Client: Which surface of the target does this minibinder cover?

Consultant: A patch of loops and helices on a cytochrome c from Alphaproteobacteria, with clustered histidines, a hydrophobic stretch and flanking arginines. Every structure and binding effect here is computed, not measured.

Client: The target sequence is: MRRTVIAAGIGVLLLAAGAGWWYGATAVRAPATSAADQAALLATGERTYANNCVECHGPAGGGQPDWRQRKANGRMPAPPLNGTGHTWHHPDPHLYAVVSKGVAALAPEGYQSDMKGFGDKLSERETRAVIAYVKQWWAAEIRARQKDITERATSSR

The starting binder, our initial parent, is: QSKYNELYDSFLEKLAKKMAPVVEAAKEKRKSGELTTKEALKIIQKALEEFAAERNNEEADDEYDIIYYYSKYKKIIEQ

Predicted starting complex, target first:
């Protein structure tokens, strides 16, 4: 009478152990696939930055001199994108909207900005790629803080 | 960097305290028909400008943070 119960219990444990090893092996391999996809995205971001962003934001995302001070024409200088400015305060959907639509489209009526929208020039992938690219300049703590900001903004919707 | 993070957290707390009742009241009045959408957005804009003026001496807040919160509150008003 007790032999059938023991045999069923052992079979379940062996199957669970096997499934756990297969799942764990799959999980380990996913980072390698993600690494190749990430490298391709960053290469796209580098080209996008060089072609569209560097003239105003600088070769290492350092921004313009005195970037916190309004210019004589009433417009703000190009801020740094290297993590020393305020870019990390904002979630990814907002960073995307700034690149795609420009600052004036997100601001109160009549706001003037030299940061025009790139939505007619850049694909969705190129926009995501350039944002991923500039984040490489950020300190790890800043990148982690902004990731949390993004997760909170997209989770609470 | 640590000090900048503390100033930014203080900015967020003060902004939320200032703006929460303003946004809620403007949203309620727009829903009731007492305000148009344009009038509600002007109230939001004015409150943000007042907040920014009160905080002129703090390096943690800047114009782009104010623009982000305007765009966020506009979505809430227009829903």
């Amino acid at each position: 009478m007790r032999r059938t119960v023991i045999a069923a219990g052992i079979g379940v444990l062996l199957l669970a152990a096997g499934a756990g090893w297969w799942y764990g092996a799959t999980a380990v391999r996913a980072p390698a696939t993600s690494a190749a996809d990430q490298a391709a995205l960053l290469a796209t971001g580098e080209r996008t930055y060089a072609n569209n962003c560097v003239e105003c934001h600088g070769p290492a995302g350092g921004g313009q001199p005195d970037w916190r001070q309004r210019k004589a024409n009433g417009r703000m200088p190009a801020p740094p994108l290297n993590g020393t400015g305020h870019t990390w305060h904002h979630p990814d959907p907002h960073l995307y909207a700034v690149v795609s639509k420009g600052v004036a489209a997100l601001a109160p009526e009549g706001y003037q900005s030299d940061m025009k929208g790139f939505g007619d020039k850049l694909s969705e992938r190129e926009t995501r790629a350039v944002i991923a690219y500039v984040k490489q300049w950020w300190a790890a703590e800043i990148r982690a803080r902004q990731k949390d900001i993004t997760e909170r903004a997209t989770s609470s919707r | 960097q640590s000090k900048y993070n503390e100033l930014y957290d203080s900015f967020l707390e003060k902004l939320a305290k200032k703006m929460a009742p303003v946004v809620e009241a403007a949203k309620e009045k727009r829903k009731s028909g007492e305000l148009t959408t344009k009038e509600a957005l002007k109230i939001i804009q004015k409150a943000l400008e007042e907040f920014a003026a009160e905080r002129n001496n703090e390096e943690a807040d800047d114009e782009y943070d104010i623009i982000y919160y305007y765009s966020k509150y506009k979505k809430i008003i227009e829903q």

Binder Asp65, in helix 3, hydrogen-bonds to target His89 and His90 and rests against His89. What does p.Asp65Leu do?

Consultant: By the model, this mutant is much less likely to bind. Leucine lies against His90 without either hydrogen bond, and binder Tyr64 leaves target His86. The histidines probably need a polar partner.

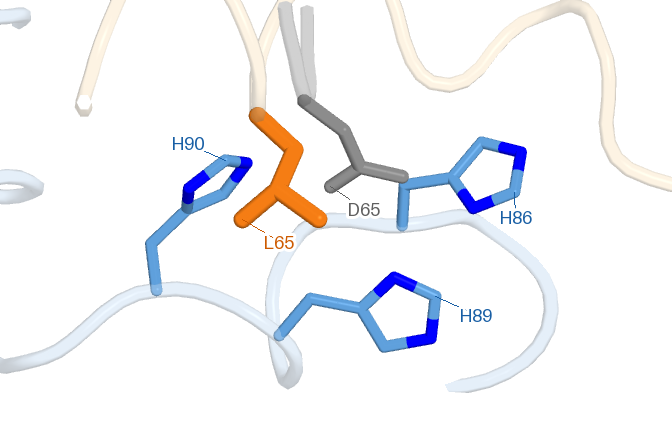
The p.Asp65Leu site with target His86, His89 and His90; close-ups show old side chains gray, new ones orange and target residues blue. Only one of the repeated predictions is pictured each time, with dashes for its possible hydrogen bonds; a bond that most other predictions lack is treated as absent in the text.

Client: And removing that same side chain, with p.Asp65Gly?

Consultant: Binding is less likely, the model says, though the drop is smaller than with leucine. Glycine only grazes target His90. Target His86 loses binder Tyr64 but gains a hydrogen bond from binder Tyr4. Both mutants presumably miss aspartate's bonds, and leucine may also crowd the site.

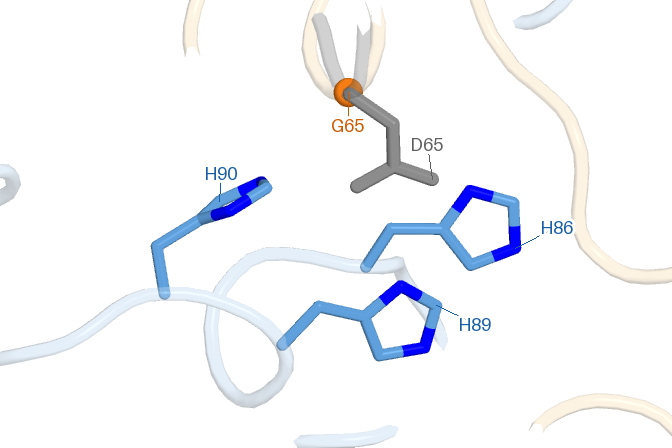
The p.Asp65Gly mutation beside target His86, His89 and His90.

Client: Binder Asp62, also in helix 3, has no lasting target contact. What about p.Asp62Leu?

Consultant: The predicted chance of binding is about the same. Leucine finds no partner either, so the parent stays.

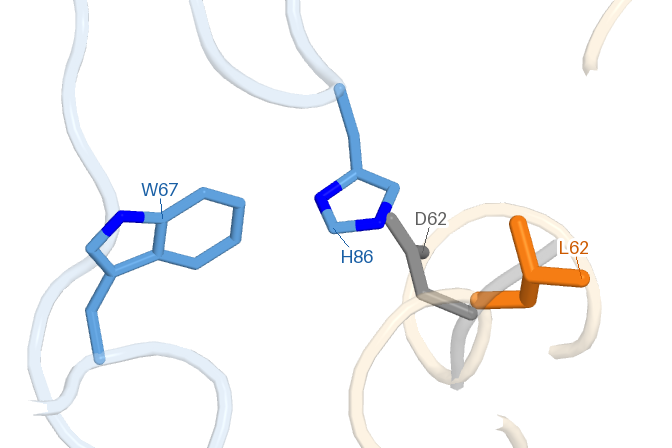
The p.Asp62Leu site with target Trp67 and His86.

Client: In helix 3, binder Tyr68 lies against target His90, Pro91 and His94. How does p.Tyr68Val fare?

Consultant: The model makes it less likely to bind. Valine reaches both histidines but not Pro91, and binder Ile67 loses target Leu106. New contacts from binder residues 59 to 61 to target Arg68 and Met76 do not compensate. A broad ring probably covers this patch better.

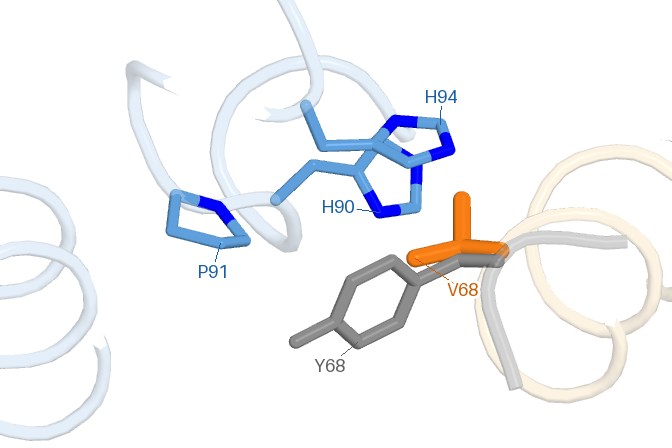
The p.Tyr68Val mutation with target His90, Pro91 and His94.

Client: Gln1, at the binder's tip, just brushes target Ile142. And p.Gln1Asn?

Consultant: It is about as likely to bind as the parent, by the model. Asparagine skims target Glu141 and Ile142, and binder Asp61 gains a salt bridge to target Arg68, without evident benefit. Gln1 stays.

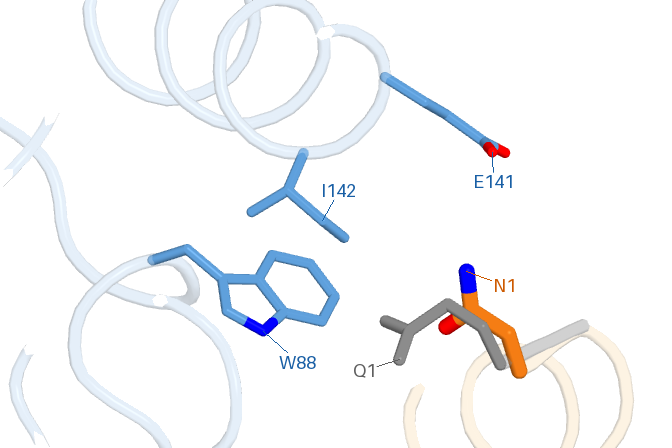
The p.Gln1Asn site near target Trp88, Glu141 and Ile142.

Client: Binder Ala60, in the loop before helix 3, makes no consistent target contact. What happens with p.Ala60Asn?

Consultant: This mutant is more likely to bind, by the model, and becomes the parent. Asn60 forms a backbone-to-backbone hydrogen bond with target Arg68 and nestles against target Met76. Binder Asp61 adds a backbone hydrogen bond with target His86, and binder Ile67 reaches target Val103. Asparagine may favor a loop shape that fits the target.

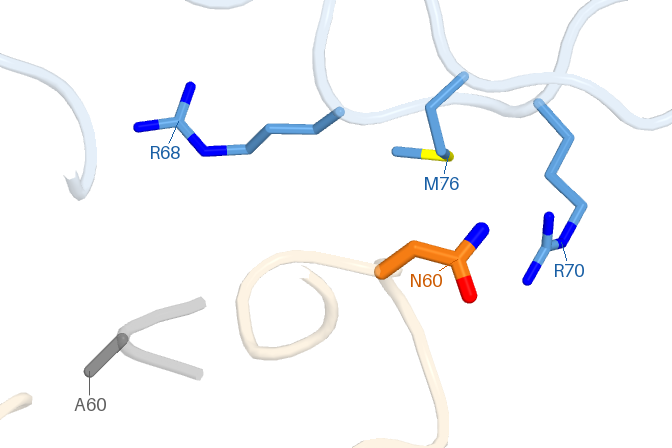
The p.Ala60Asn mutation with target Arg68, Arg70 and Met76, the old binder overlaid on the new pose.

Client: What of p.Ala20Lys? Binder Ala20, in helix 1, has no steady contact with the target.

Consultant: The model sees essentially no change in the likelihood of binding. Lysine stays clear too, although binder Gln1 settles against target Ile142. The mutation is not kept.

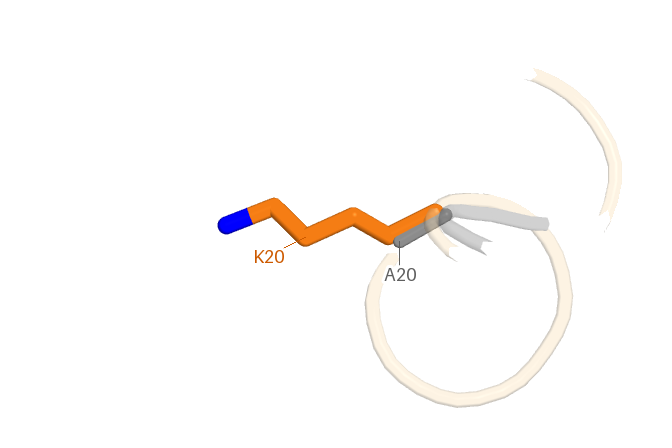
The p.Ala20Lys site, with no target residue close enough to draw.

Client: Binder Lys72, in helix 3, also lacks a regular partner. Does p.Lys72Glu matter?

Consultant: Binding is predicted to be roughly as likely as before. Glutamate makes no lasting contact, so the charge here seems unimportant. Lys72 remains.

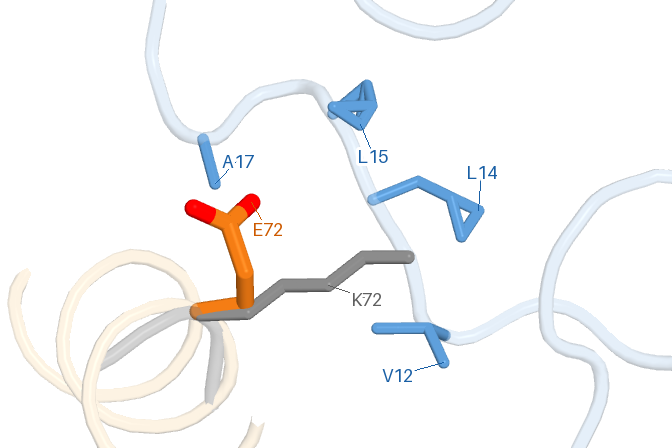
The p.Lys72Glu site with target Val12, Leu14, Leu15 and Ala17, the old binder overlaid on the new pose.

Client: Binder Asn57 is a loop residue with no stable target contact. What about p.Asn57Pro?

Consultant: By the model, binding becomes more likely, so the parent now carries p.Asn57Pro/p.Ala60Asn. Proline itself stays off the target. However, binder Glu58 gains a backbone hydrogen bond with target Gln69, while binder Asn60 meets target Arg70 and hydrogen-bonds to its backbone. Proline restricts backbone rotation and may hold its neighbors in position.

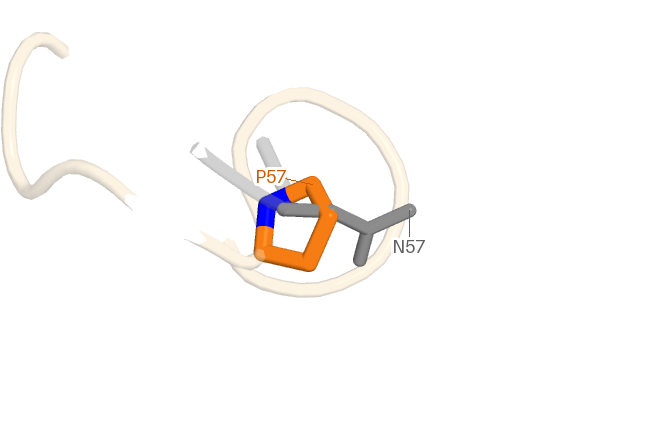
The p.Asn57Pro site, with no target residue near enough to show.

Client: In helix 1, binder Asp9 forms a salt bridge with target Arg145. How does p.Asp9Thr compare?

Consultant: It is less likely to bind, according to the model. Threonine has no steady contact. Binder Tyr4 loses target Thr84, and binder Tyr8 loses target Trp88 and its bond to the His89 backbone. Hydrogen bonds appear from binder Tyr4 to target His89 and from the binder's loop to target Arg68, but the salt bridge probably held helix 1 in place.

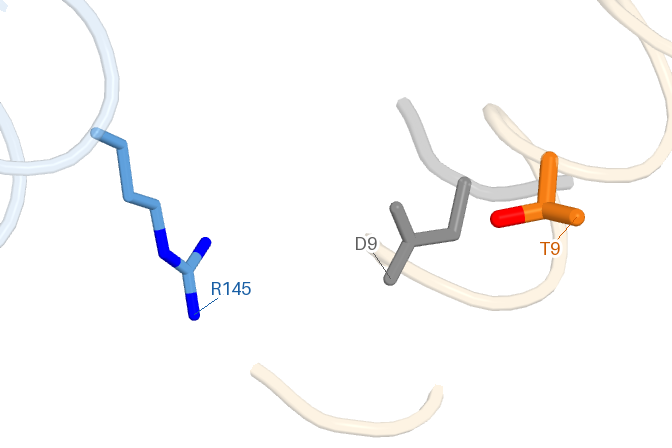
The p.Asp9Thr mutation opposite target Arg145.

Client: Binder Asn60 bonds to the backbones of target Arg68 and Arg70 and sits against Arg70 and Met76. And p.Asn60Gln?

Consultant: The model rates this mutant less likely to bind. Glutamine keeps all those contacts, so they do not explain it. Hydrogen bonds disappear between binder Glu58 and target Gln69, and between binder Tyr8 and the target His89 backbone. Perhaps the extra length nudges the fit.

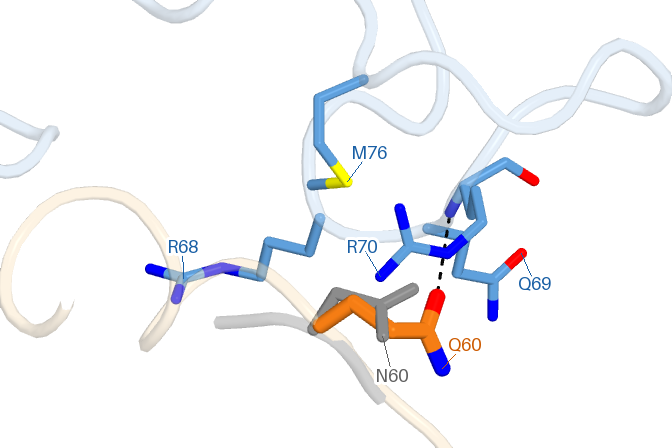
The p.Asn60Gln mutation with target Arg68, Gln69, Arg70 and Met76.

Client: Binder Gln45, in helix 2, leans on target Pro108. What does p.Gln45Arg do?

Consultant: It leaves the modelled likelihood of binding about level. Arginine keeps Pro108 and adds a hydrogen bond to the target Glu109 backbone, which may be too exposed to count for much. The parent stands.

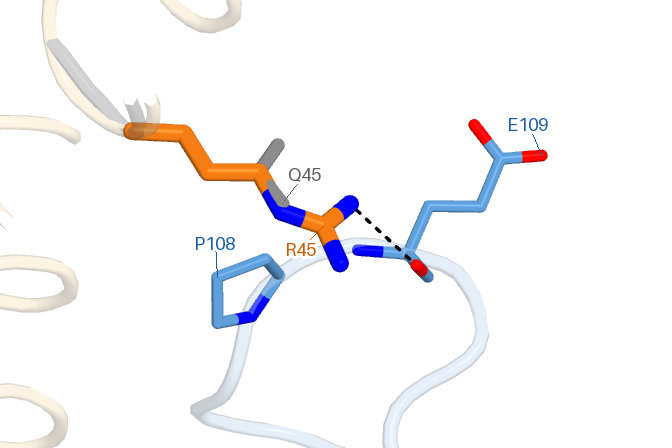
The p.Gln45Arg mutation beside target Pro108 and Glu109.

Client: In the same helix, binder Lys38 only grazes target Glu109. What about p.Lys38Pro?

Consultant: Neither more nor less likely to bind, by the model. Proline gives up that faint contact, which apparently contributes little. It is not carried forward.

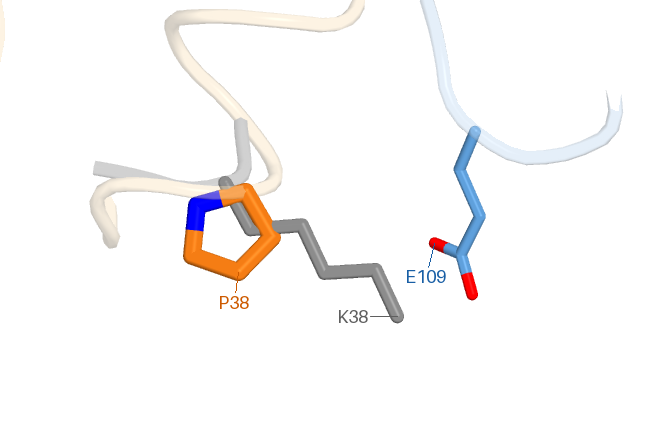
The p.Lys38Pro site near target Glu109.

Client: In this parent, binder Asp65 hydrogen-bonds to target His86, His89 and His90, resting against the first two. How does p.Asp65Asn fare?

Consultant: Binding is less likely, the model predicts. Asparagine keeps the packing and the bonds to His89 and His90, but not the bond to His86, and binder Glu58 loses its bond with target Gln69. With leucine and glycine also falling short, the histidines seem to prefer a carboxylate, which is charged and accepts hydrogen bonds at both oxygens.

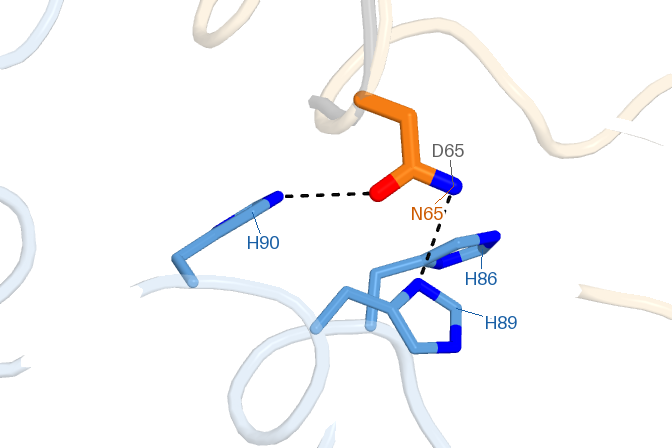
The p.Asp65Asn mutation among target His86, His89 and His90.

Client: Binder Ile67, in helix 3, sits against target Val103, Leu106, Ala107 and Tyr111. What happens with p.Ile67Lys?

Consultant: That mutant is far less likely to bind, by the model. No reliable arrangement of the complex emerges, so its contacts are unknown. Burying a charge in this hydrophobic patch is probably too costly.

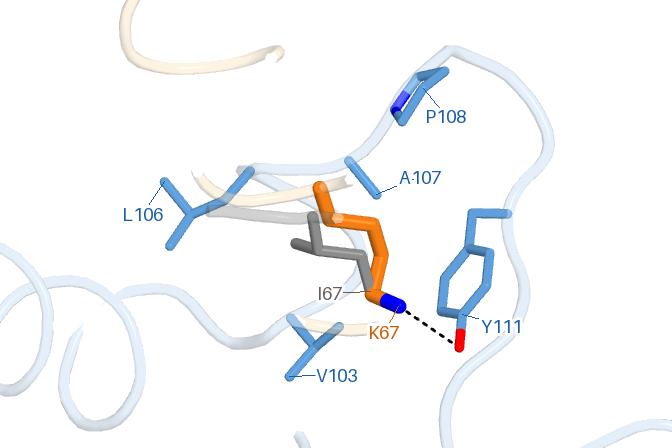
The p.Ile67Lys site with target Val103, Leu106, Ala107, Pro108 and Tyr111.

Client: What about p.Asn60Ala, replacing the binder residue that touches target Arg68, Arg70 and Met76 while keeping Pro57?

Consultant: The model finds it much less likely to bind. Alanine holds no steady contact, and the binder shifts. Binder Tyr4 trades target Thr84 for His89, and binder Tyr8 loses target Trp88 and its bond to the His89 backbone. Pro57 evidently cannot secure the loop without a suitable residue at 60.

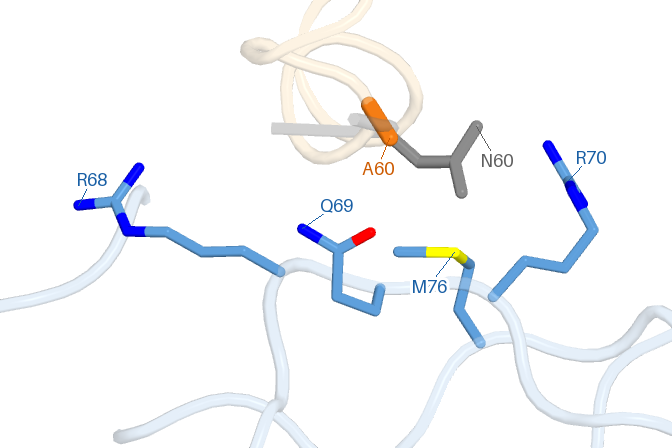
The p.Asn60Ala mutation with target Arg68, Gln69, Arg70 and Met76.

Client: Which design comes out best?

Consultant: The p.Asn57Pro/p.Ala60Asn mutant, which by the model is far more likely to bind than the starting design and has a confidently predicted interface. Its sequence is: QSKYNELYDSFLEKLAKKMAPVVEAAKEKRKSGELTTKEALKIIQKALEEFAAERNPEENDDEYDIIYYYSKYKKIIEQ

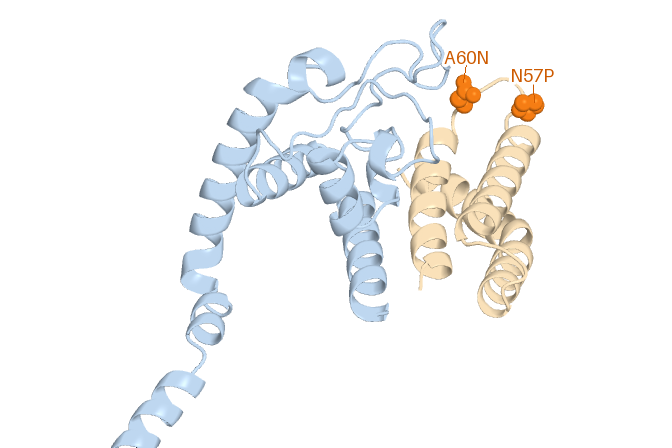
The whole final complex, target pale blue and binder pale orange, with the side chains changed from the start as orange spheres.

Client: So what does this target want from a binder?

Consultant: In helix 3, the predictions favor aspartate at binder position 65 for the target's histidines, hydrophobic isoleucine at 67 for the patch around target Leu106, and a broad tyrosine ring at 68 over target His90, Pro91 and His94. In the loop they favor asparagine at 60, against target Arg68, Arg70 and Met76, supported by proline at 57. In helix 1 they favor aspartate at 9, facing target Arg145. Binder Tyr4, Tyr8, Glu63, Tyr64 and Tyr70 also line the interface, but their alternatives are untested.

Single substitutions at binder positions 1, 20, 38, 45, 62 and 72 make little predicted difference. The predictions argue against removing the acid at 9 or 65, putting lysine at 67, shrinking 68 to valine, or making the side chain at 60 longer or shorter.